# Designing an antibody Fv against a harmonin-like protein from Schistocerca

Target sequence: MRCVVQVDVVLLMDAADRRFGFSVAGGQDDGASARVDHVQPGSPADKADLEVGDEILEVNGRSLEDASHTEVISHIHQCIRSRTICLRVKRRSGNRLGE

Starting Fv, numbered sequentially along each chain: VH: QVQLQQSGAELVKPGASVKLSCKASGYTFTSYIIYWVKQRPGQGLEWIGEIATKRGKTNFNEKFKSKATLTVDKSSSTAYMQLSSLTSEDSAVYYCTRWDWDIYWGQGTLVTVSA VL: DIQMTQSPASLSVSVGETVTITCRASENIPDLLAWYQQKQGKSPQLLVYADDFLEDGVPSRFSGSGSGTQYSLKINSLQSEDFGSYYCQHFPSGQWTFGGGTKLEIK

Backbone model:
């Protein structure tokens, strides 16, 4: 009965930030979808409410459907210089409509 | 904290094989890739290959494809690299490493191939 | 395969000097470039990632720059602890490629 939603999560690094502040587990080479494994408290990821367990579907519109773990990490790293990343994630919510 | 503990130095004869280990701790081993890097004495770094630790899928630098075999033991959180048909060109320090947003290196294993 | 050509191969300098190490890719690299420092007998340590971001704890006298095929690491006002070897690395989608290294020695 849990909702599955797709949301766009936009992470913004200010001048003091060194990274977006999340780690990724999985990828096609492990037979699993890429998902958020850790979110550093106080980071851009934390401030944007990225959640552990979020399945990462796209990075800046680029599908990760067939991406290996290394490819996923590389796509995310390519966004550091622009200080902005848009993640499309699939999330299992505990909330139900009308609750 | 994340730690990669590598096996001790190896002295081996030409033509033999050696199996090096890399024991991971401080994180979920099956969630990350283990990479292997070679460094000959006084020389630079070369990427050997990598292993996805959950399913064992590998990707190799073509130069090392026939030289190195990568495996894992998930129950002990340990990655292995076997080097076959050793020659003097295989004498080097071998590192395992985990890469994500942070990079963690093992301390290296010295392999010496000597007649 | 992308090749990373690093220069100079070695450099003999005095404390307080400014040094520049360069790294050239054989083609445009869309992935990000990193710089490592390695002290003798130790594993490599990340200095710079994403071309010009300093790793935590790295002194501000280090700076990275470049894009496309040309990248540089600059060390201003060299300190005695900066001697060692330096490597550039292409952060790949699928393969790691290192430069040949630069050995930085005290004059």
């Amino acid at each position: 009965m849990r909702c599955v939603v797709q949301v766009d999560v936009v992470l913004l690094m200010d001048a003091a930030d060194r990274r977006f502040g999340f780690s990724v587990a999985g990828g096609q080479d492990d037979g699993a979808s890429a998902r958020v494994d850790h979110v550093q408290p106080g980071s851009p990821a934390d401030k944007a409410d990225l959640e552990v367990g979020d399945e990462i579907l796209e990075v800046n519109g680029r599908s990760l459907e067939d991406a290996s773990h290394t490819e996923v990490i590389s796509h995310i790293h390519q966004c550091i210089r622009s200080r902005t990343i848009c993640l499309r994630v699939k999330r299992r919510s505990g909330n139900r409509l009308g609750e | 904290q994340v730690q990669l503990q590598q096996s001790g130095a190896e002295l081996v004869k030409p033509g033999a094989s050696v199996k090096l280990s890399c024991k991971a701790s401080g994180y979920t081993f099956t969630s990350y890739i283990i990479y292997w890097v070679k460094q000959r004495p006084g020389q630079g770094l070369e990427w050997i290959g990598e292993i996805a630790t959950k399913r064992g899928k590998t990707n190799f630098n073509e130069k090392f494809k026939s030289k190195a075999t990568l495996t894992v033991d998930k129950s002990s959180s340990t990655a292995y690299m076997q080097l076959s048909s050793l020659t003097s060109e295989d004498s080097a320090v071998y590192y395992c490493t985990r890469w994500d947003w942070d990079i963690y290196w093992g301390q290296g294993t010295l392999v010496t191939v000597s007649a | 395969d992308i090749q990373m050509t690093q220069s100079p191969a070695s450099l003999s300098v005095s404390v307080g000097e400014t040094v520049t190490i360069t790294c050239r890719a054989s083609e445009n690299i869309p992935d990000l470039l990193a710089w490592y420092q390695q002290k003798q007998g130790k594993s490599p340590q990340l200095l710079v990632y994403a071309d010009d971001f300093l790793e935590d704890g790295v002194p501000s006298r280090f700076s990275g720059s470049g894009s496309g095929t040309q990248y540089s690491l600059k060390i201003n006002s060299l300190q005695s602890e900066d001697f060692g070897s330096y490597y550039c690395q292409h952060f790949p989608s699928g393969q790691w490629t290192f430069g040949g290294g630069t050995k930085l020695e005290i004059k």

All structures and outcomes here are computed, not measured, and each effect comes from comparing predicted interfaces.

## CDR-L2, CDR-H1 and their neighbors

Round 1. Could light-chain Asp51→Glu give the binder a tighter hold on the target?

Prediction: No, a much looser hold. In CDR-L2, Asp51 lies against target Arg81 and forms a salt bridge with it. Glutamate keeps the charge and adds a methylene, yet the variant has no reliable bound structure, suggesting that length matters here. The starting design remains the incumbent, the best so far and the base for the next round.

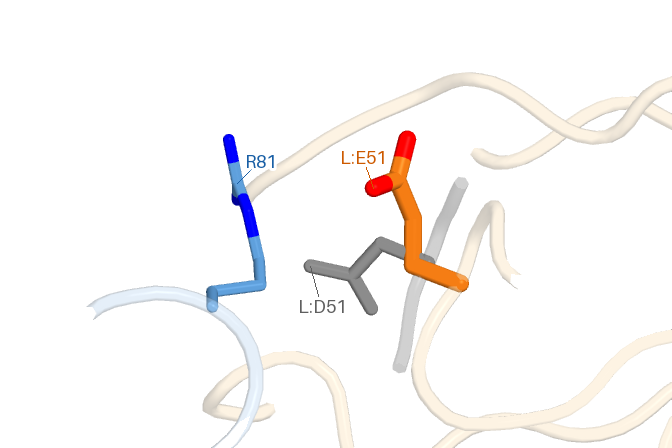
Light-chain Asp51→Glu beside target Arg81, with the old side chain gray, the new one orange and target residues blue. Each close-up shows one of several predicted models, with close polar atoms joined by dashes; the text goes by what most predictions agree on, which may be fewer bonds.

Round 2. So if I introduce heavy-chain Ser31→Asn, does binding go down?

Prediction: No, it goes up. Ser31, in CDR-H1, rests against target Ala25. Asparagine keeps that contact and adds a hydrogen bond to target Asp37 and a backbone-to-backbone one with Gly26, probably helped by its longer polar side chain. Elsewhere, the heavy-chain Asp100 backbone bonds to target His77, while heavy-chain Trp101 loses its bond to the target Phe22 backbone. Asn31 joins the incumbent.

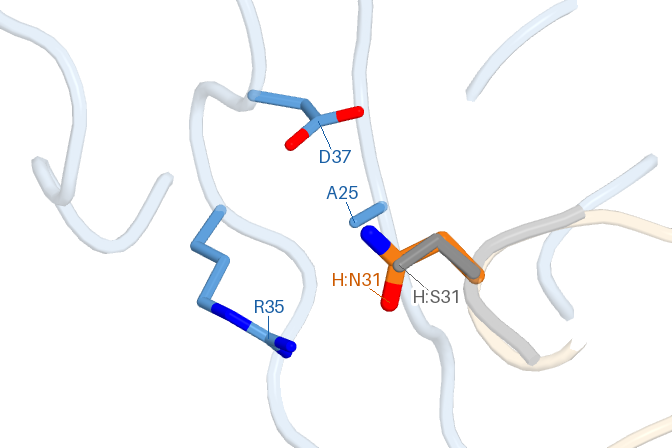
Heavy-chain Ser31→Asn with target Ala25, Arg35 and Asp37.

Round 3. Is binding impaired by light-chain Asp52→Glu?

Prediction: Yes, severely impaired. Both acids form a salt bridge from CDR-L2 to target Arg81, so the contacts do not explain the drop. As at position 51, an apparently conservative lengthening proves costly, and Asp52 stays.

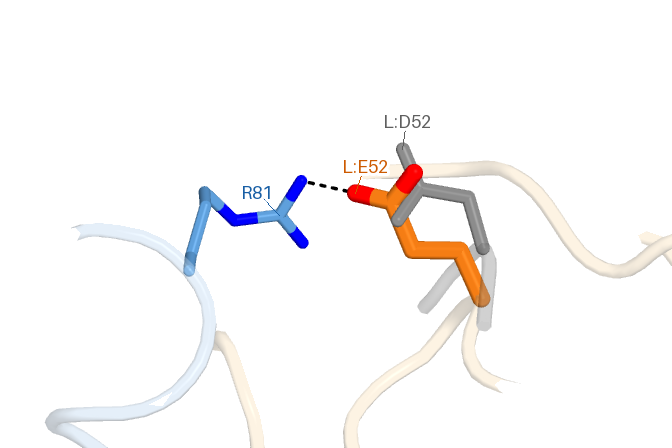
Light-chain Asp52→Glu beside target Arg81.

Round 4. Does combining heavy-chain Tyr32→Leu with light-chain Leu32→Phe and Ala50→Ile hurt the binder's binding?

Prediction: Yes, it hurts badly. Heavy-chain Tyr32 hydrogen-bonds to target Ser23 and Asp37 and touches Val24 and His69; a leucine side chain cannot make such bonds. Light-chain Leu32 meets the target helix at Ser74, His77 and Gln78, and Ala50 meets it at Ile80, so larger replacements may crowd it. No dependable complex emerges, and the blame cannot be divided. All three mutations are discarded.

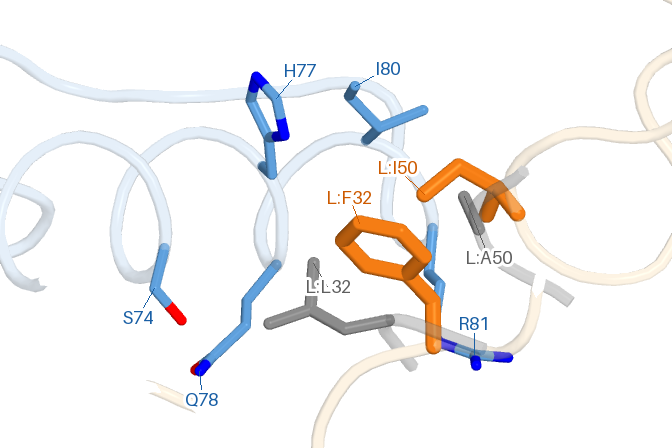
Light-chain Leu32→Phe and Ala50→Ile with target Ser74, His77, Gln78, Ile80 and Arg81.

Round 5. Could heavy-chain Tyr32→Met, together with light-chain Asp31→Tyr and Asp56→Thr, tighten the hold on the target?

Prediction: No, the hold is far looser. Methionine lacks the hydrogen-bonding hydroxyl of Tyr32. The light chain also gives up two acids: Asp31, which forms a salt bridge with target Arg81, and Asp56, which only grazes target Arg18. The variant's placement on the target is uncertain, and any of the changes could be responsible. The incumbent stands.

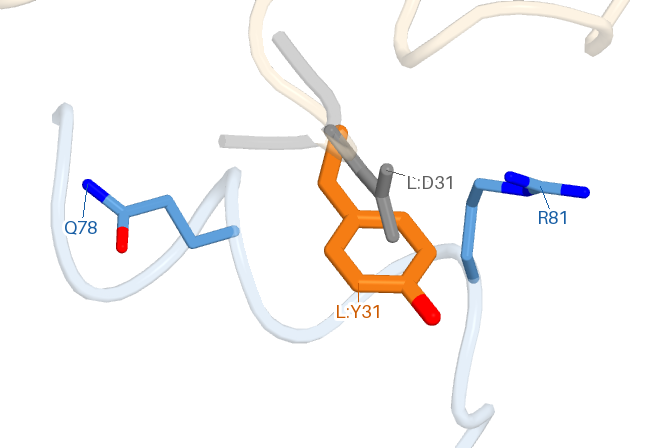
Light-chain Asp31→Tyr, laid onto the earlier design's pose, with target Gln78 and Arg81.

Round 6. If I introduce heavy-chain Tyr32→Ile and Arg55→Gly along with light-chain Tyr49→Trp, does binding go down?

Prediction: Yes, it drops steeply, again without a trustworthy bound structure. In CDR-H2, Arg55 lies against target Asp30 and Gly31, and its backbone bonds to Asp30; glycine leaves no side chain to pack there. Framework residue Tyr49 bonds to the target Arg18 backbone and contacts Arg18, Arg19 and Ile80, a site that may not accommodate tryptophan. None is kept. Rounds 4 to 6 all remove heavy-chain Tyr32, which makes it a suspect, although it is never changed alone.

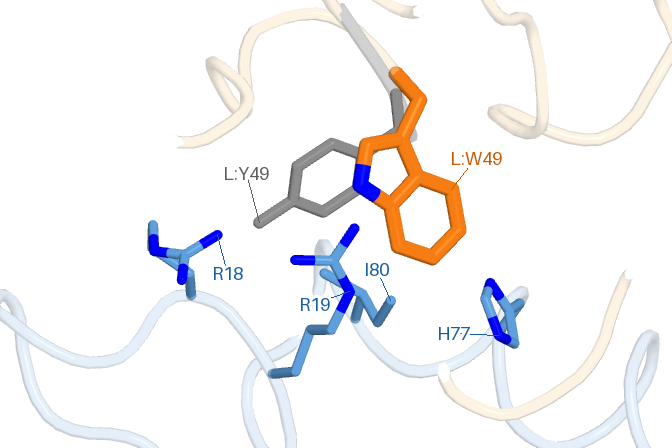
Light-chain Tyr49→Trp, laid onto the earlier design's pose, with target Arg18, Arg19, His77 and Ile80.

## CDR-H3, CDR-H2 and the target helix

Round 7. Is binding impaired by heavy-chain Trp101→Leu?

Prediction: Not at all; it's enhanced. In the incumbent, this CDR-H3 tryptophan lies against target Arg19, Gly21 and Phe22. Leucine retains the backbone hydrogen bond to Arg19 and nestles among Phe22, Ile73 and Ile76, suggesting that a smaller, branched side chain fits this hydrophobic patch better. Light-chain Phe53 gains contact with target Arg18, while heavy-chain Trp99 and Asp100 lose target His77 and light-chain Leu32 loses target Ser74. Leu101 is carried forward.

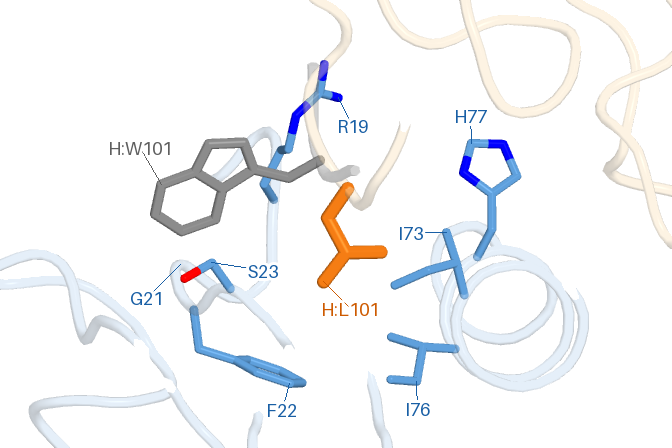
Heavy-chain Trp101→Leu with target Arg19, Gly21, Phe22, Ser23, Ile73, Ile76 and His77.

Round 8. Does heavy-chain Ala52→His hurt the binder's binding?

Prediction: Yes, by a wide margin. Ala52, in CDR-H2, touches target Asp29, and histidine adds a hydrogen bond to that residue. However, heavy-chain Lys54 and Arg55 lose their backbone bonds to target Asp30, and Lys57 loses contact with Asp29. The bulkier ring seems to gain its bond at its neighbors' expense. Ala52 stays.

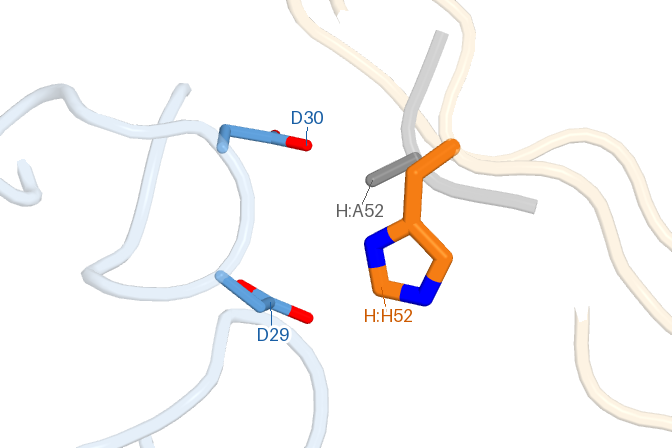
Heavy-chain Ala52→His with target Asp29 and Asp30.

Round 9. Could light-chain Leu32→Thr give the binder a tighter hold on the target?

Prediction: Yes, a tighter hold. Both residues reach from CDR-L1 to target His77 and Gln78, so the contacts offer no explanation. A smaller, more polar side chain may simply suit these polar helix residues. The incumbent takes on Thr32.

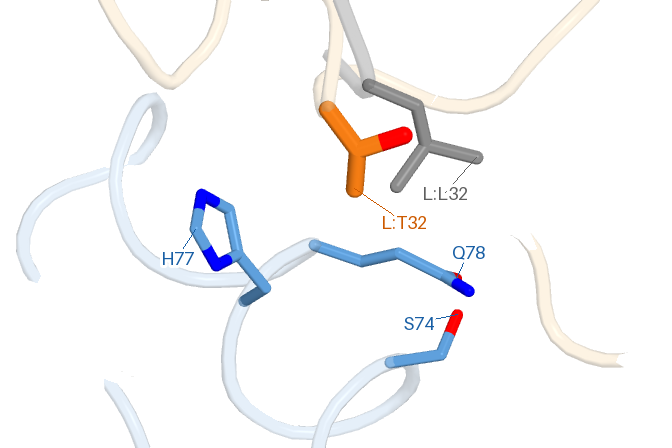
Light-chain Leu32→Thr with target Ser74, His77 and Gln78.

Round 10. If I introduce light-chain Phe91→Tyr, does binding go down?

Prediction: Yes, it drops. The CDR-L3 ring remains against target His77, now with a hydrogen bond, and light-chain Ser93 gains contact with target Thr70. But two light-chain links to target Arg18 disappear: a backbone bond from Leu54 and a salt bridge from Asp56. These losses may outweigh the local gain, and Phe91 is retained.

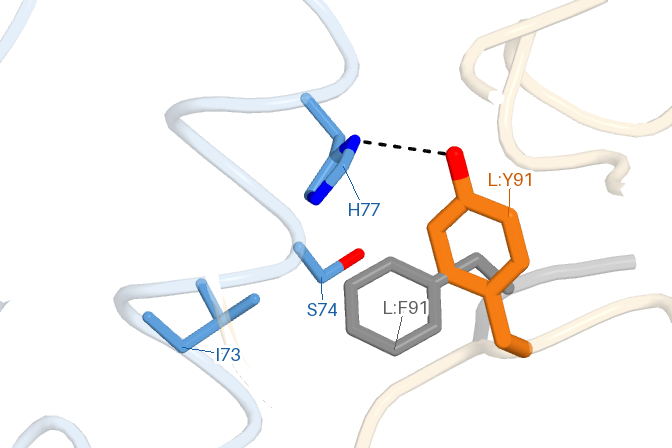
Light-chain Phe91→Tyr with target Ile73, Ser74 and His77.

## Around the target's arginines and acidic loop

Round 11. Is binding impaired by light-chain Phe53→Asn?

Prediction: Yes, impaired. This CDR-L2 ring spans target Met13, Arg18, Ile80, Arg81 and Arg83. Asparagine keeps only the packing against Ile80 and hydrogen-bonds to Arg83. New contacts appear from heavy-chain Trp99 to target His77, and from light-chain Asp52 and Phe91 to target Arg81 and Thr70, respectively. They apparently cannot replace a broad aromatic surface, so Phe53 stays.

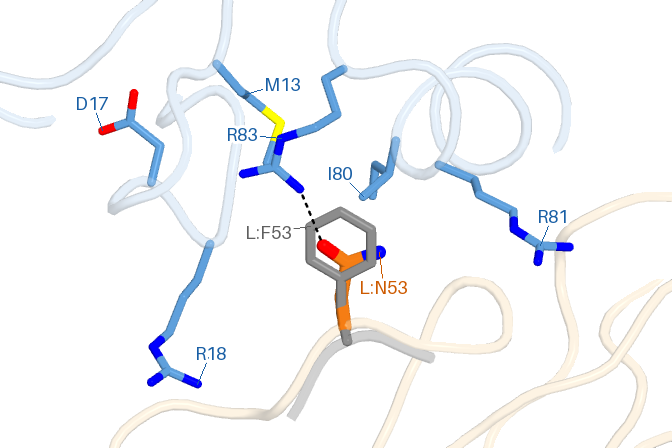
Light-chain Phe53→Asn with target Met13, Asp17, Arg18, Ile80, Arg81 and Arg83.

Round 12. With light-chain Thr32 now in place, does heavy-chain Ala52→His hurt binding?

Prediction: Yes, it hurts. Histidine again bonds to target Asp29, and heavy-chain Lys54 gains a salt bridge with target Asp30. Meanwhile, the heavy chain loses the hydrogen bonds from Asn31 to target Gly26 and from Glu50 to target Thr70, plus the Lys57 contact with Asp29. The losses largely differ from round 8, but again suggest disturbed neighbors. The incumbent is unchanged.

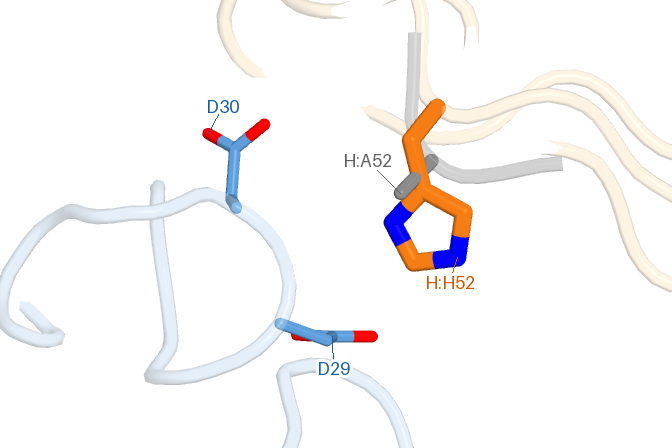
Heavy-chain Ala52→His beside target Asp29 and Asp30.

Round 13. Could heavy-chain Arg55→Asn give the binder a tighter hold?

Prediction: No, a looser hold. Arginine lies along target Asp30 and Gly31 and hydrogen-bonds to Asp30, whereas asparagine merely touches Asp30. A long, positive side chain probably suits this acidic loop better than a short, neutral one. Arg55 remains.

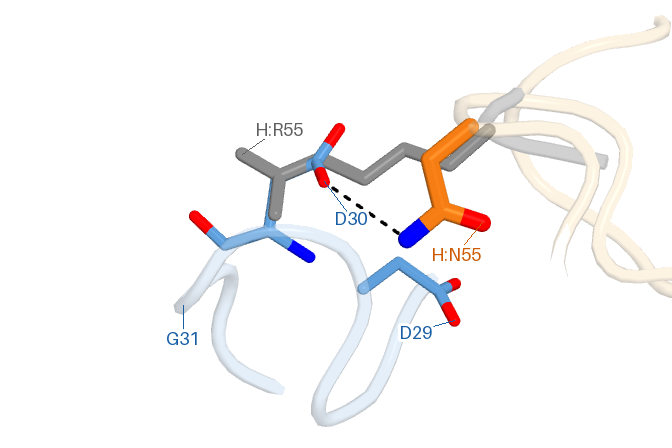
Heavy-chain Arg55→Asn with target Asp29, Asp30 and Gly31.

Round 14. So if I introduce light-chain Pro30→Thr, does binding go down?

Prediction: Yes, it falls. Pro30, in CDR-L1, sits against target Gln78, while threonine only brushes Gln78 and Arg81. Light-chain Asp31 and Asp52 both lose their salt bridges to target Arg81. Asp31 trades its packing there for a backbone bond, and light-chain Thr32 bonds to target His77. Proline's rigidity may help position the acids, and it is kept.

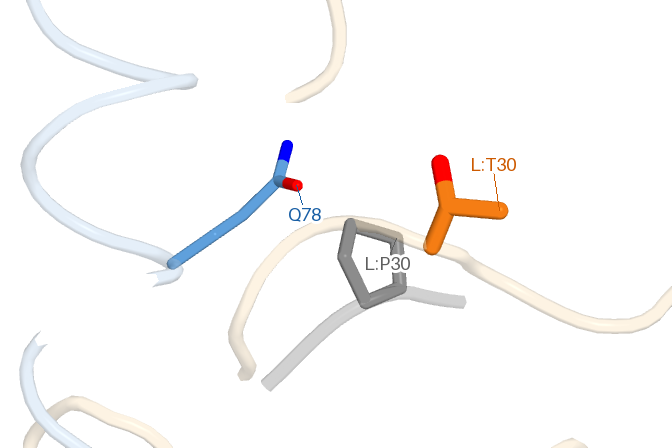
Light-chain Pro30→Thr beside target Gln78.

## The start of the target helix and the CDR2 loops

Round 15. Is binding impaired by heavy-chain Ile33→Pro combined with light-chain Pro92→Leu and Gly94→Leu?

Prediction: Not at all; it's enhanced. In CDR-H1, proline preserves isoleucine's contact with target His69. In CDR-L3, Pro92 only skims target Thr70 and Ser74, and its replacement has no lasting contact. Leu94 reaches target Thr70 and Glu71, where glycine made no stable contact. Heavy-chain Glu50 now packs against target Thr70, and Trp99 and Asp100 regain target His77. Fuller coverage of the helix is a plausible cause, but no mutation can be credited alone. All three enter the incumbent.

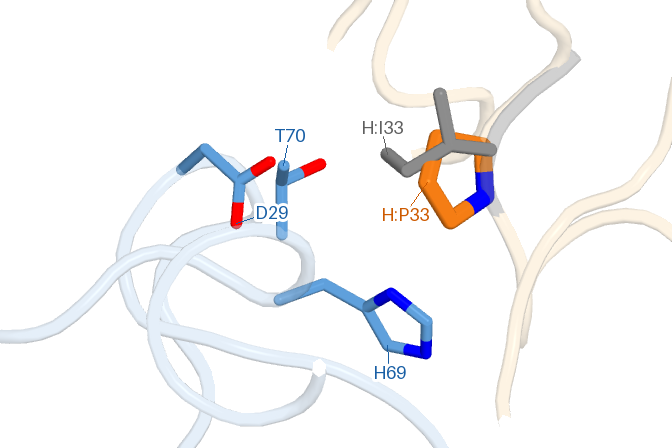
Heavy-chain Ile33→Pro with target Asp29, His69 and Thr70.

Round 16. Does light-chain Phe53→Asn hurt the binding of this new incumbent?

Prediction: Yes, it hurts. All of the ring's packing gives way to a hydrogen bond with target Arg83. Heavy-chain Trp99 gains contact with target Thr70, but heavy-chain Glu50 loses its packing there, and light-chain Leu94 loses both Thr70 and Glu71. As in round 11, a small amide seems a poor substitute for the ring, and Phe53 stays.

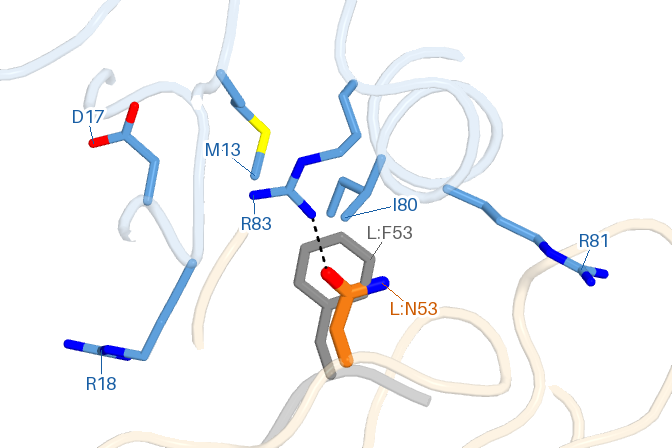
Light-chain Phe53→Asn among target Met13, Asp17, Arg18, Ile80, Arg81 and Arg83.

Round 17. Could heavy-chain Ala52→His tighten this incumbent's hold on the target?

Prediction: No, it loosens the hold. Histidine bonds to target Asp29, heavy-chain Glu50 escapes the like charge of that aspartate, and heavy-chain Trp99 reaches target Thr70. Yet Glu50 stops packing against Thr70, and heavy-chain Lys54 loses its backbone bond to target Asp30. In every background tried, histidine's new bond comes with losses nearby. Ala52 is retained.

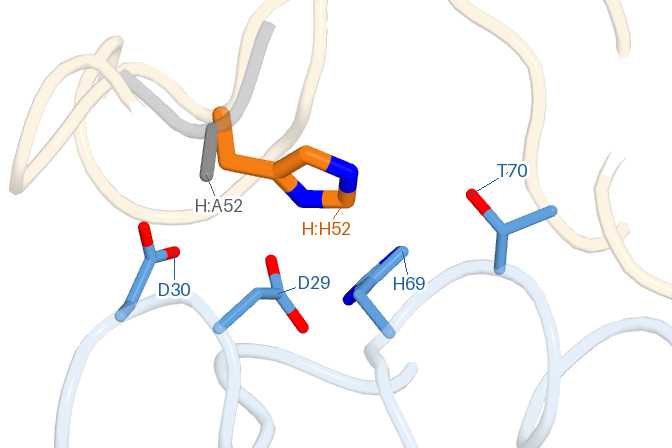
Heavy-chain Ala52→His with target Asp29, Asp30, His69 and Thr70.

## What this target wants from a binder

The best design comes from round 15. It carries heavy-chain Ser31→Asn, Ile33→Pro and Trp101→Leu, with light-chain Leu32→Thr, Pro92→Leu and Gly94→Leu. Its interface is modelled with confidence, and it is predicted to bind far better than the starting design.

Its sequence is: VH: QVQLQQSGAELVKPGASVKLSCKASGYTFTNYPIYWVKQRPGQGLEWIGEIATKRGKTNFNEKFKSKATLTVDKSSSTAYMQLSSLTSEDSAVYYCTRWDLDIYWGQGTLVTVSA VL: DIQMTQSPASLSVSVGETVTITCRASENIPDTLAWYQQKQGKSPQLLVYADDFLEDGVPSRFSGSGSGTQYSLKINSLQSEDFGSYYCQHFLSLQWTFGGGTKLEIK

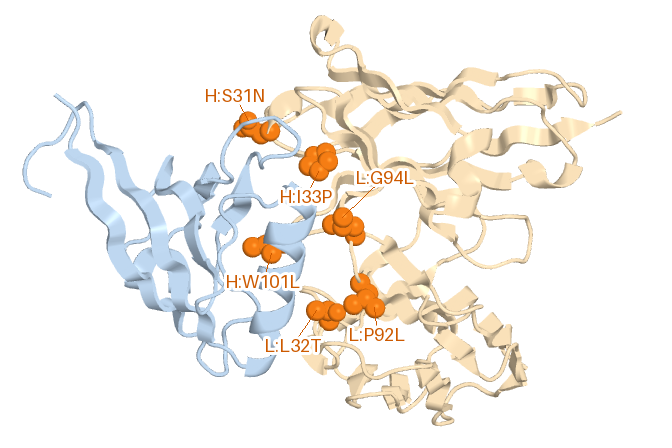
The whole final complex, with the target pale blue, the binder pale orange and side chains that differ from the start shown as orange spheres.

At the center, the predictions favor a moderately sized hydrophobic residue, heavy-chain Leu101, against target Phe22, Ile73 and Ile76. Along the helix, they favor small, polar light-chain Thr32 at target His77 and Gln78, with light-chain Pro30 and Phe91 retained. Heavy-chain Pro33 and light-chain Leu92 and Leu94 are supported only as a set.

Around target Arg81, the predictions favor short acids at light-chain 51 and 52 and an aromatic ring at 53, with light-chain Asp31 supplying another salt bridge. Target Arg19 pairs with heavy-chain Asp102 and light-chain Glu55, though neither was varied. The target's strands are met by hydrogen-bonding side chains, heavy-chain Asn31 and Tyr32, with the case for tyrosine resting on combined mutations. The acidic loop at target Asp29 and Asp30 is best served by small heavy-chain Ala52 and long, basic Arg55.

The predictions argue against lengthening the aspartates at light-chain 51 and 52, and against accepting a new hydrogen bond at the cost of surrounding contacts, as happens with heavy-chain His52 and light-chain Asn53 and Tyr91.